# Mutations in a minibinder against a Micrococcus putative metal-dependent hydrolase

Target (possibly one domain of the hydrolase): MPASSHSARRSAPTRRSTQLLDVDGVPIELVRSTARRKTISASWRQGRLRVLMPAGLGRGEERAWIRTMIAKAPPAASRSGAEAVGADGAGPRGQGPLPAADVSARPDAQEQAELSRRAEQLRARHLPEAPAPSAVVYSTRQRHRWGSCTPETRRIRISAQLAPMPGWVRDAVLVHELAHLIEPGHGRAFRRLVDRFPRYGEAMAFLDGVTYATGRGLQAHQVPEPDTPERSPDDAPR

Starting binder: SRRRDDREKEEVRRGLRRRGLEDYFSLVRDPESGILIIVLNYPYPVDSEEDIEEIEELIEQLEEILEEVLP

Modelled complex:
């Protein structure tokens, strides 16, 4: 039931309450939200499990869900080495790319400045009603997210993975994040904004393809455009 | 019940995939309650303000998807 009493809320009827508690030795931040009906979510935040759930559940039901979320969201304590090869003395050595820890492809200052300039060009051309972002930067910490916008600060972050991609793909992600400076939601109004960029749908399909290939271990990383093609010794069958 | 619940879960998953966020979240439908359970699996240590901001933005993006799919 939408309780738009006196429209004082401006179509934001969400109410949240936050309670800090300890369940089974786990520090919990319980957030009850009237915007939640049939979803419960959890995330770890610096040693505290933040659990968002529907408002209005009974206390016994709340505690049972908190225990469920504790079981399903273990702390990220044993991620060391999980994505790295095991003991390196036994793992592959020298096969494939060079050990490039210090030479990882990270956008430089010129690429950062170019990103900011391009974002302003796209804003002025497609989204002139958007306020100027306070910062537009590449981020190397977004493995599977192409961009983000924090509307309160107007900061936009773009995955560094976009830097070597075609410019129209990066442009579409910039337009998407700039549009969030106007429309925080994803309804028809948001869709109309991003559709002002003609290749938006094409770029999203391209990124879906990149995500699919990366998640399946396909050959997207075997054919780097700018360098000598990498030839894995185990890629004989094609 | 499974057919309806699977549809909503898949729409949330599709929204996450469109934004490149699919690997950050686990989705499981609880068969008894019908509640969709969503867990953020942030794969990095949380060492800086940038990390905290990224977590908050991941949650914000999830909330936007939920509003779109589960009004």

The site centers on the target strand running from Thr39 to Arg45. The binder's second strand pairs with it, with backbone hydrogen bonds from Leu36, Ile38 and Leu40 to target Lys38, Ile40 and Ala42. Binder Ile35 and Ile37 lie against Trp65 on a target helix, while glutamates on the binder's second helix meet target Arg36, Arg45 and Arg50.

All structures and binding outcomes here are computed predictions, not measurements. Each mutant is made from and compared with the baseline, the best design so far.

1. Given D6E+N41H, the model expects improved binding, and both mutations enter the baseline. Binder position 6, in the first helix, has no stable target contact before or after. In a binder loop, His41 grazes target Lys72, where Asn41 made no lasting contact. The binder also shifts, and the gain cannot be assigned to either mutation.

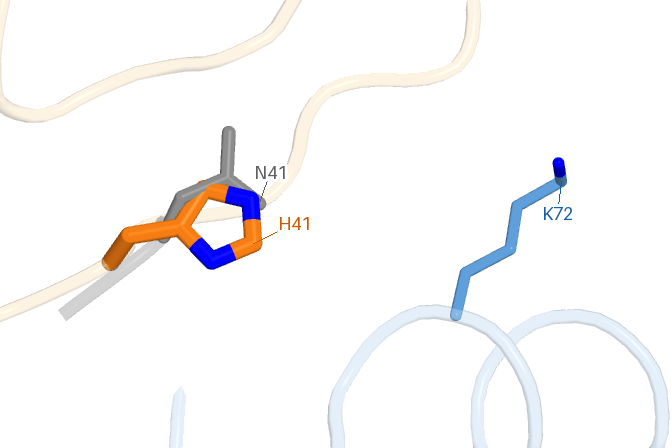
N41H beside target Lys72, with the old side chain in gray, the new one in orange and the target in blue. Dashes in these pictures mark polar contacts in a single prediction; some don't hold up in repeat predictions, and the text doesn't count them.

2. For P71R, the predicted call is no real difference, so the baseline stands. The binder's terminal Pro71 forms a backbone hydrogen bond to target Arg37, which Arg71 only brushes. Binder Leu70 takes over that bond, which may explain the even result.

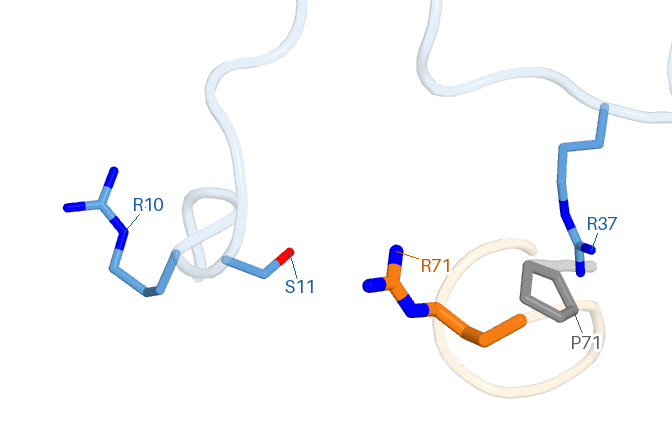
P71R with target Arg10, Ser11 and Arg37.

3. The R29Y+Y44W mutant is predicted to be a far weaker binder than the baseline and is dropped. On the binder's first strand, Tyr29 loses the faint contact of Arg29 with target Lys38. Binder loop residue Tyr44 has no steady partner, whereas Trp44 lies against target Arg145. The shifted binder also sets its Ser33 on target Trp65 and bridges its Glu54 to Arg145, so the contacts do not readily explain the loss.

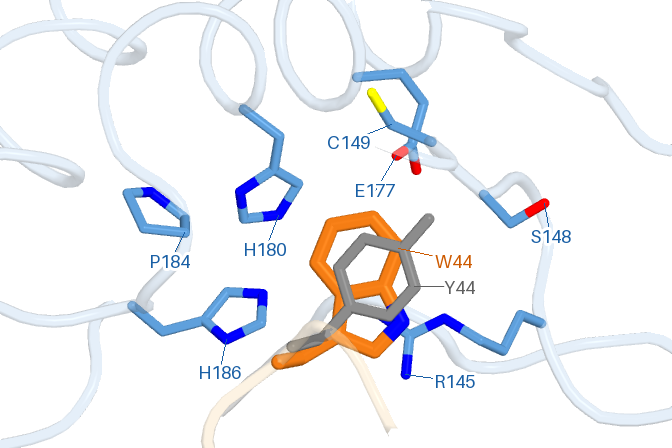
Y44W among target residues including Arg145, His180 and His186.

4. In the model, V46I renders the binder much less sticky toward the target, and valine stays. Binder loop residue Val46 has no persistent contact, while Ile46 reaches target Ala76 as the binder moves. Why one added methyl group costs so much is not evident from the contacts.

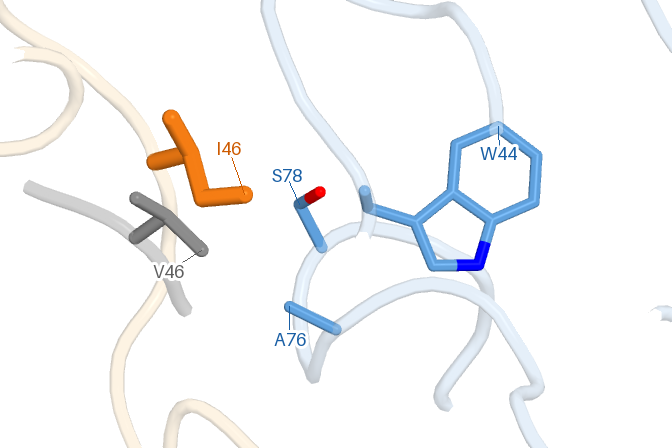
V46I with target Trp44, Ala76 and Ser78.

5. With I35G+L40F, binding is expected to be greatly diminished, and neither mutation is kept. On the binder's pairing strand, Ile35 nestles among target Lys38, Thr39, Ile40 and Trp65, while Leu40 bonds to target Ala42 and rests on Ser43. The mutant cannot be placed reliably. Glycine probably empties a well-packed spot and loosens the strand, though the bulkier phenylalanine may also contribute.

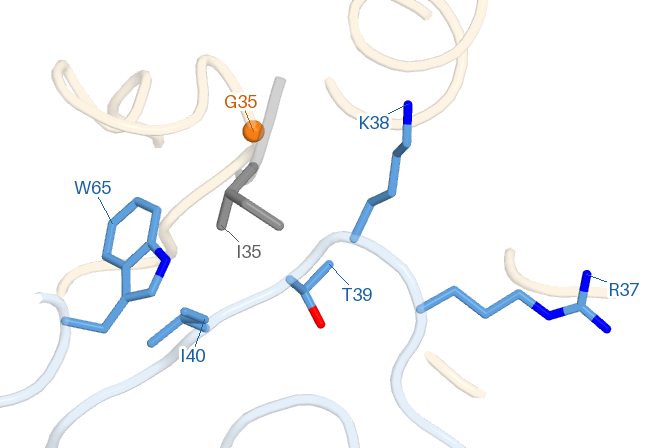
I35G with target Arg37, Lys38, Thr39, Ile40 and Trp65.

6. For D30R+V39M, the computed call is far worse, leaving the baseline unchanged. Binder strand residues Asp30 and Val39 touch target Trp65 and Ala73, respectively, and no dependable complex emerges once they are replaced. Arginine may be unwelcome near an already basic site, or methionine may be too long, but the two effects are not separated.

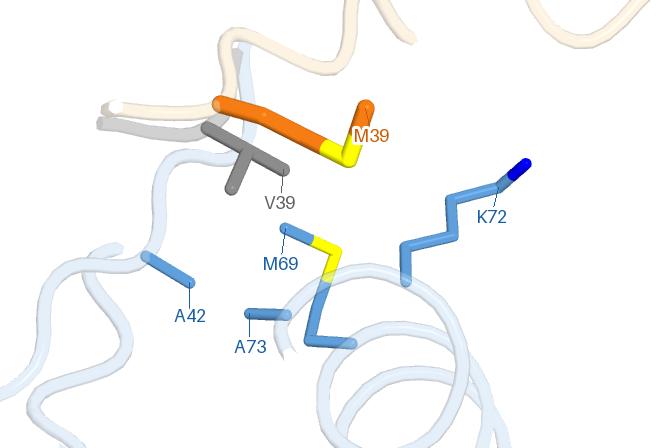
V39M with target Ala42, Met69, Lys72 and Ala73.

7. The E56V mutant is modelled as a much weaker binder than the baseline and is set aside. Glu56, on the binder's second helix, lies along target Arg45 and forms salt bridges with both Arg45 and Arg50. Valine is short and uncharged, and the mutant has no convincing bound arrangement. This suggests that the charge pairing anchors the helix.

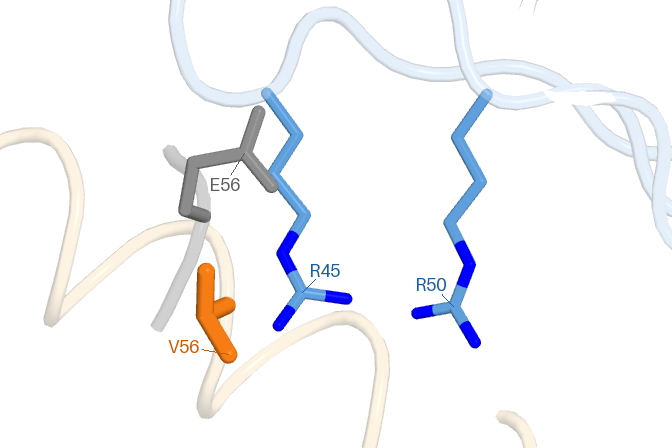
E56V with target Arg45 and Arg50.

8. As modelled, I35E+I37Y makes the binder far less sticky, and the pair is discarded. Both binder isoleucines contact target Trp65 from the pairing strand, and Ile37 also meets target Met69 and Lys72. The mutant's placement is uncertain. A charge and a large polar ring plausibly fit this mostly hydrophobic patch poorly, although either alone could be responsible.

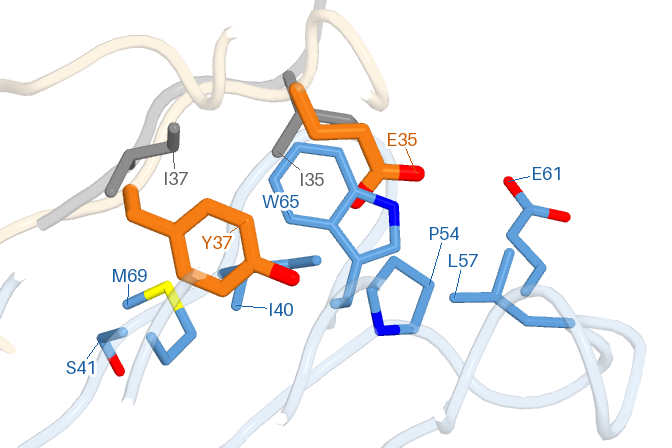
I35E+I37Y with target residues including Ile40, Trp65 and Met69.

9. Given I37L, the model expects improved binding, and Leu37 joins the baseline. Like isoleucine, it contacts target Trp65, Met69 and Lys72, but it also reaches target Ile40. The binder resettles with its Ser33 against Trp65. Leucine branches farther from the backbone, which may help it fill the space between the target's strand and helix.

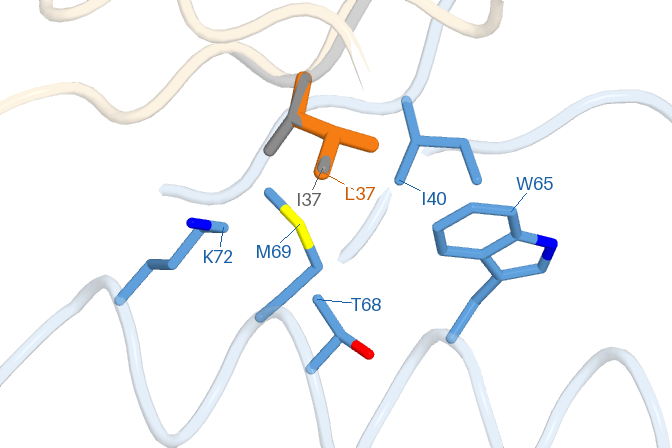
I37L with target Ile40, Trp65, Thr68, Met69 and Lys72.

10. For I38A, the prediction is far worse binding, so isoleucine remains. Binder Ile38 makes backbone hydrogen bonds to target Ile40 and Ala42 and leans on Ser41. Alanine could in principle keep those bonds, yet it yields no trustworthy complex. Isoleucine's packing and its preference for strands probably support the pairing.

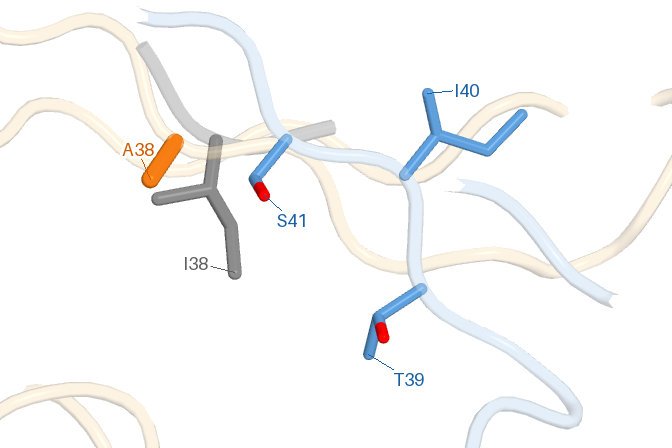
I38A with target Thr39, Ile40 and Ser41.

11. The E54L mutant is about level with the baseline in predicted binding and is not carried forward. Glu54, on the binder's second helix, skims target residues Arg141 to His144, while Leu54 sits more firmly against Arg141 and Gln142. This contact outside the main site appears to add little.

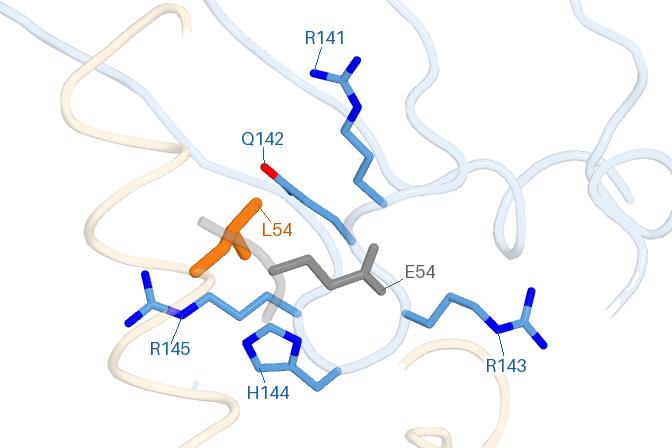
E54L with target Arg141 through Arg145.

12. In the computation, I35P leaves the binder much less sticky, and the baseline holds. Binder Ile35 spans target Lys38 to Ile40 and Trp65, whereas the proline mutant finds no reliable position. Proline lacks a backbone NH and tends to distort strands, so it may spoil both this packing and the neighboring hydrogen bonds.

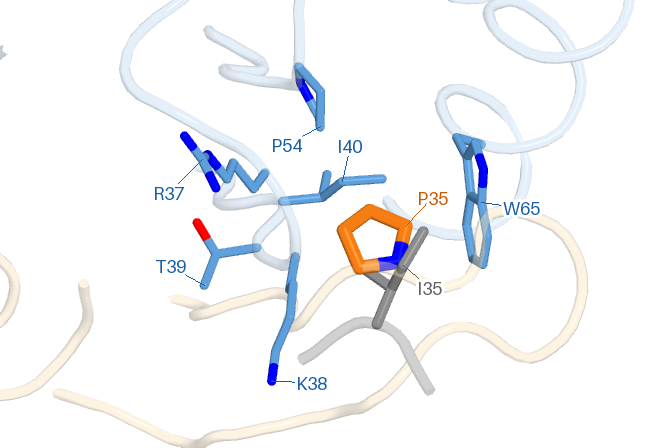
I35P with target residues including Lys38, Thr39, Ile40 and Trp65.

13. With I59E, binding is expected to improve, and the mutant becomes the baseline. Ile59, on the binder's second helix, simply rests on target Ser43. Glu59 keeps that contact, hydrogen bonds to the serine and forms salt bridges with target Arg45 and Arg50. Binder Leu66 also comes against target Arg36. An acid evidently suits this polar, positively charged surface.

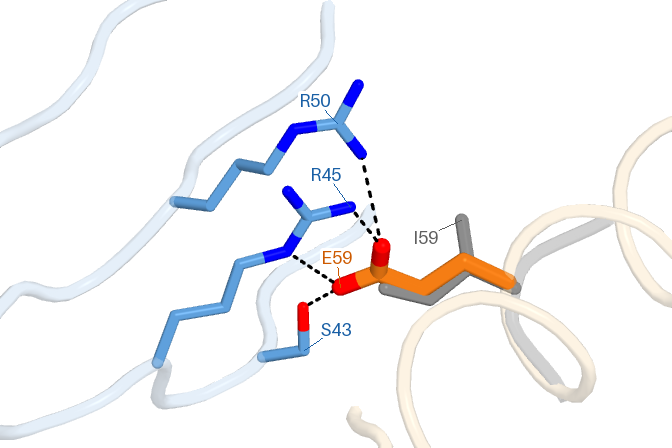
I59E with target Ser43, Arg45 and Arg50.

14. For E53D, the computed call is essentially no difference, and glutamate is retained. Neither acid at this position in the binder's second helix holds a target contact, which fits the neutral result despite some movement of the binder.

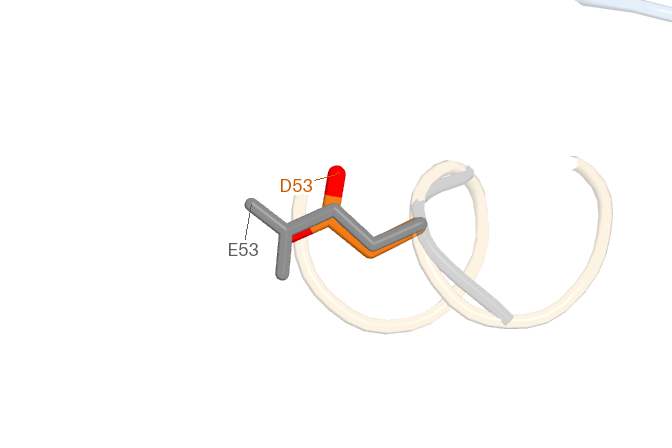
E53D, with no target residue near enough to be drawn.

15. The D51E+L62F mutant is predicted to bind more weakly than the baseline and is not adopted. Both positions lie in the binder's second helix, and position 51 has no stable contact in either form. Leu62 lightly touches target Arg36 and Ser41, while Phe62 brushes only Arg36. Binder Ile38 gains contact with target Thr39, but binder Glu59 no longer packs against target Ser43. The larger ring may displace the helix, though its effect is not isolated.

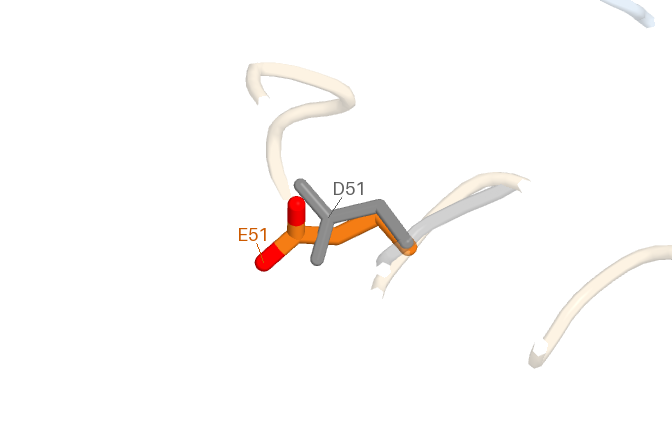
D51E, with no target residue within drawing range.

The best design carries D6E+N41H+I37L+I59E and is predicted to bind far better than the start.

Final binder: SRRRDEREKEEVRRGLRRRGLEDYFSLVRDPESGILLIVLHYPYPVDSEEDIEEIEELEEQLEEILEEVLP

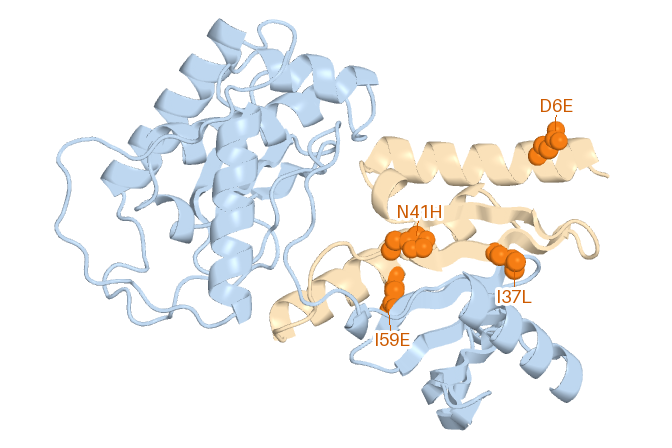
The final complex, with the target in pale blue, the binder in pale orange and the mutated side chains as orange spheres.

The predictions favor a binder strand that pairs with target Lys38 to Ala42 and carries medium-sized aliphatic side chains: Ile35 and Leu37 toward target Ile40 and Trp65, Ile38 over Ser41, and Val39 by Ala73. They also favor an acidic helix alongside, with binder Glu56 and Glu59 facing target Arg45 and Arg50, and binder Glu63 facing Arg36. They disfavor proline at binder position 35, alanine at 38 and replacing the acid at 56 with valine. Glycine, charges or aromatic rings in the pairing strand also look unfavorable, though they appear only in double mutants. Added hydrophobic contact outside the main site brings no predicted gain.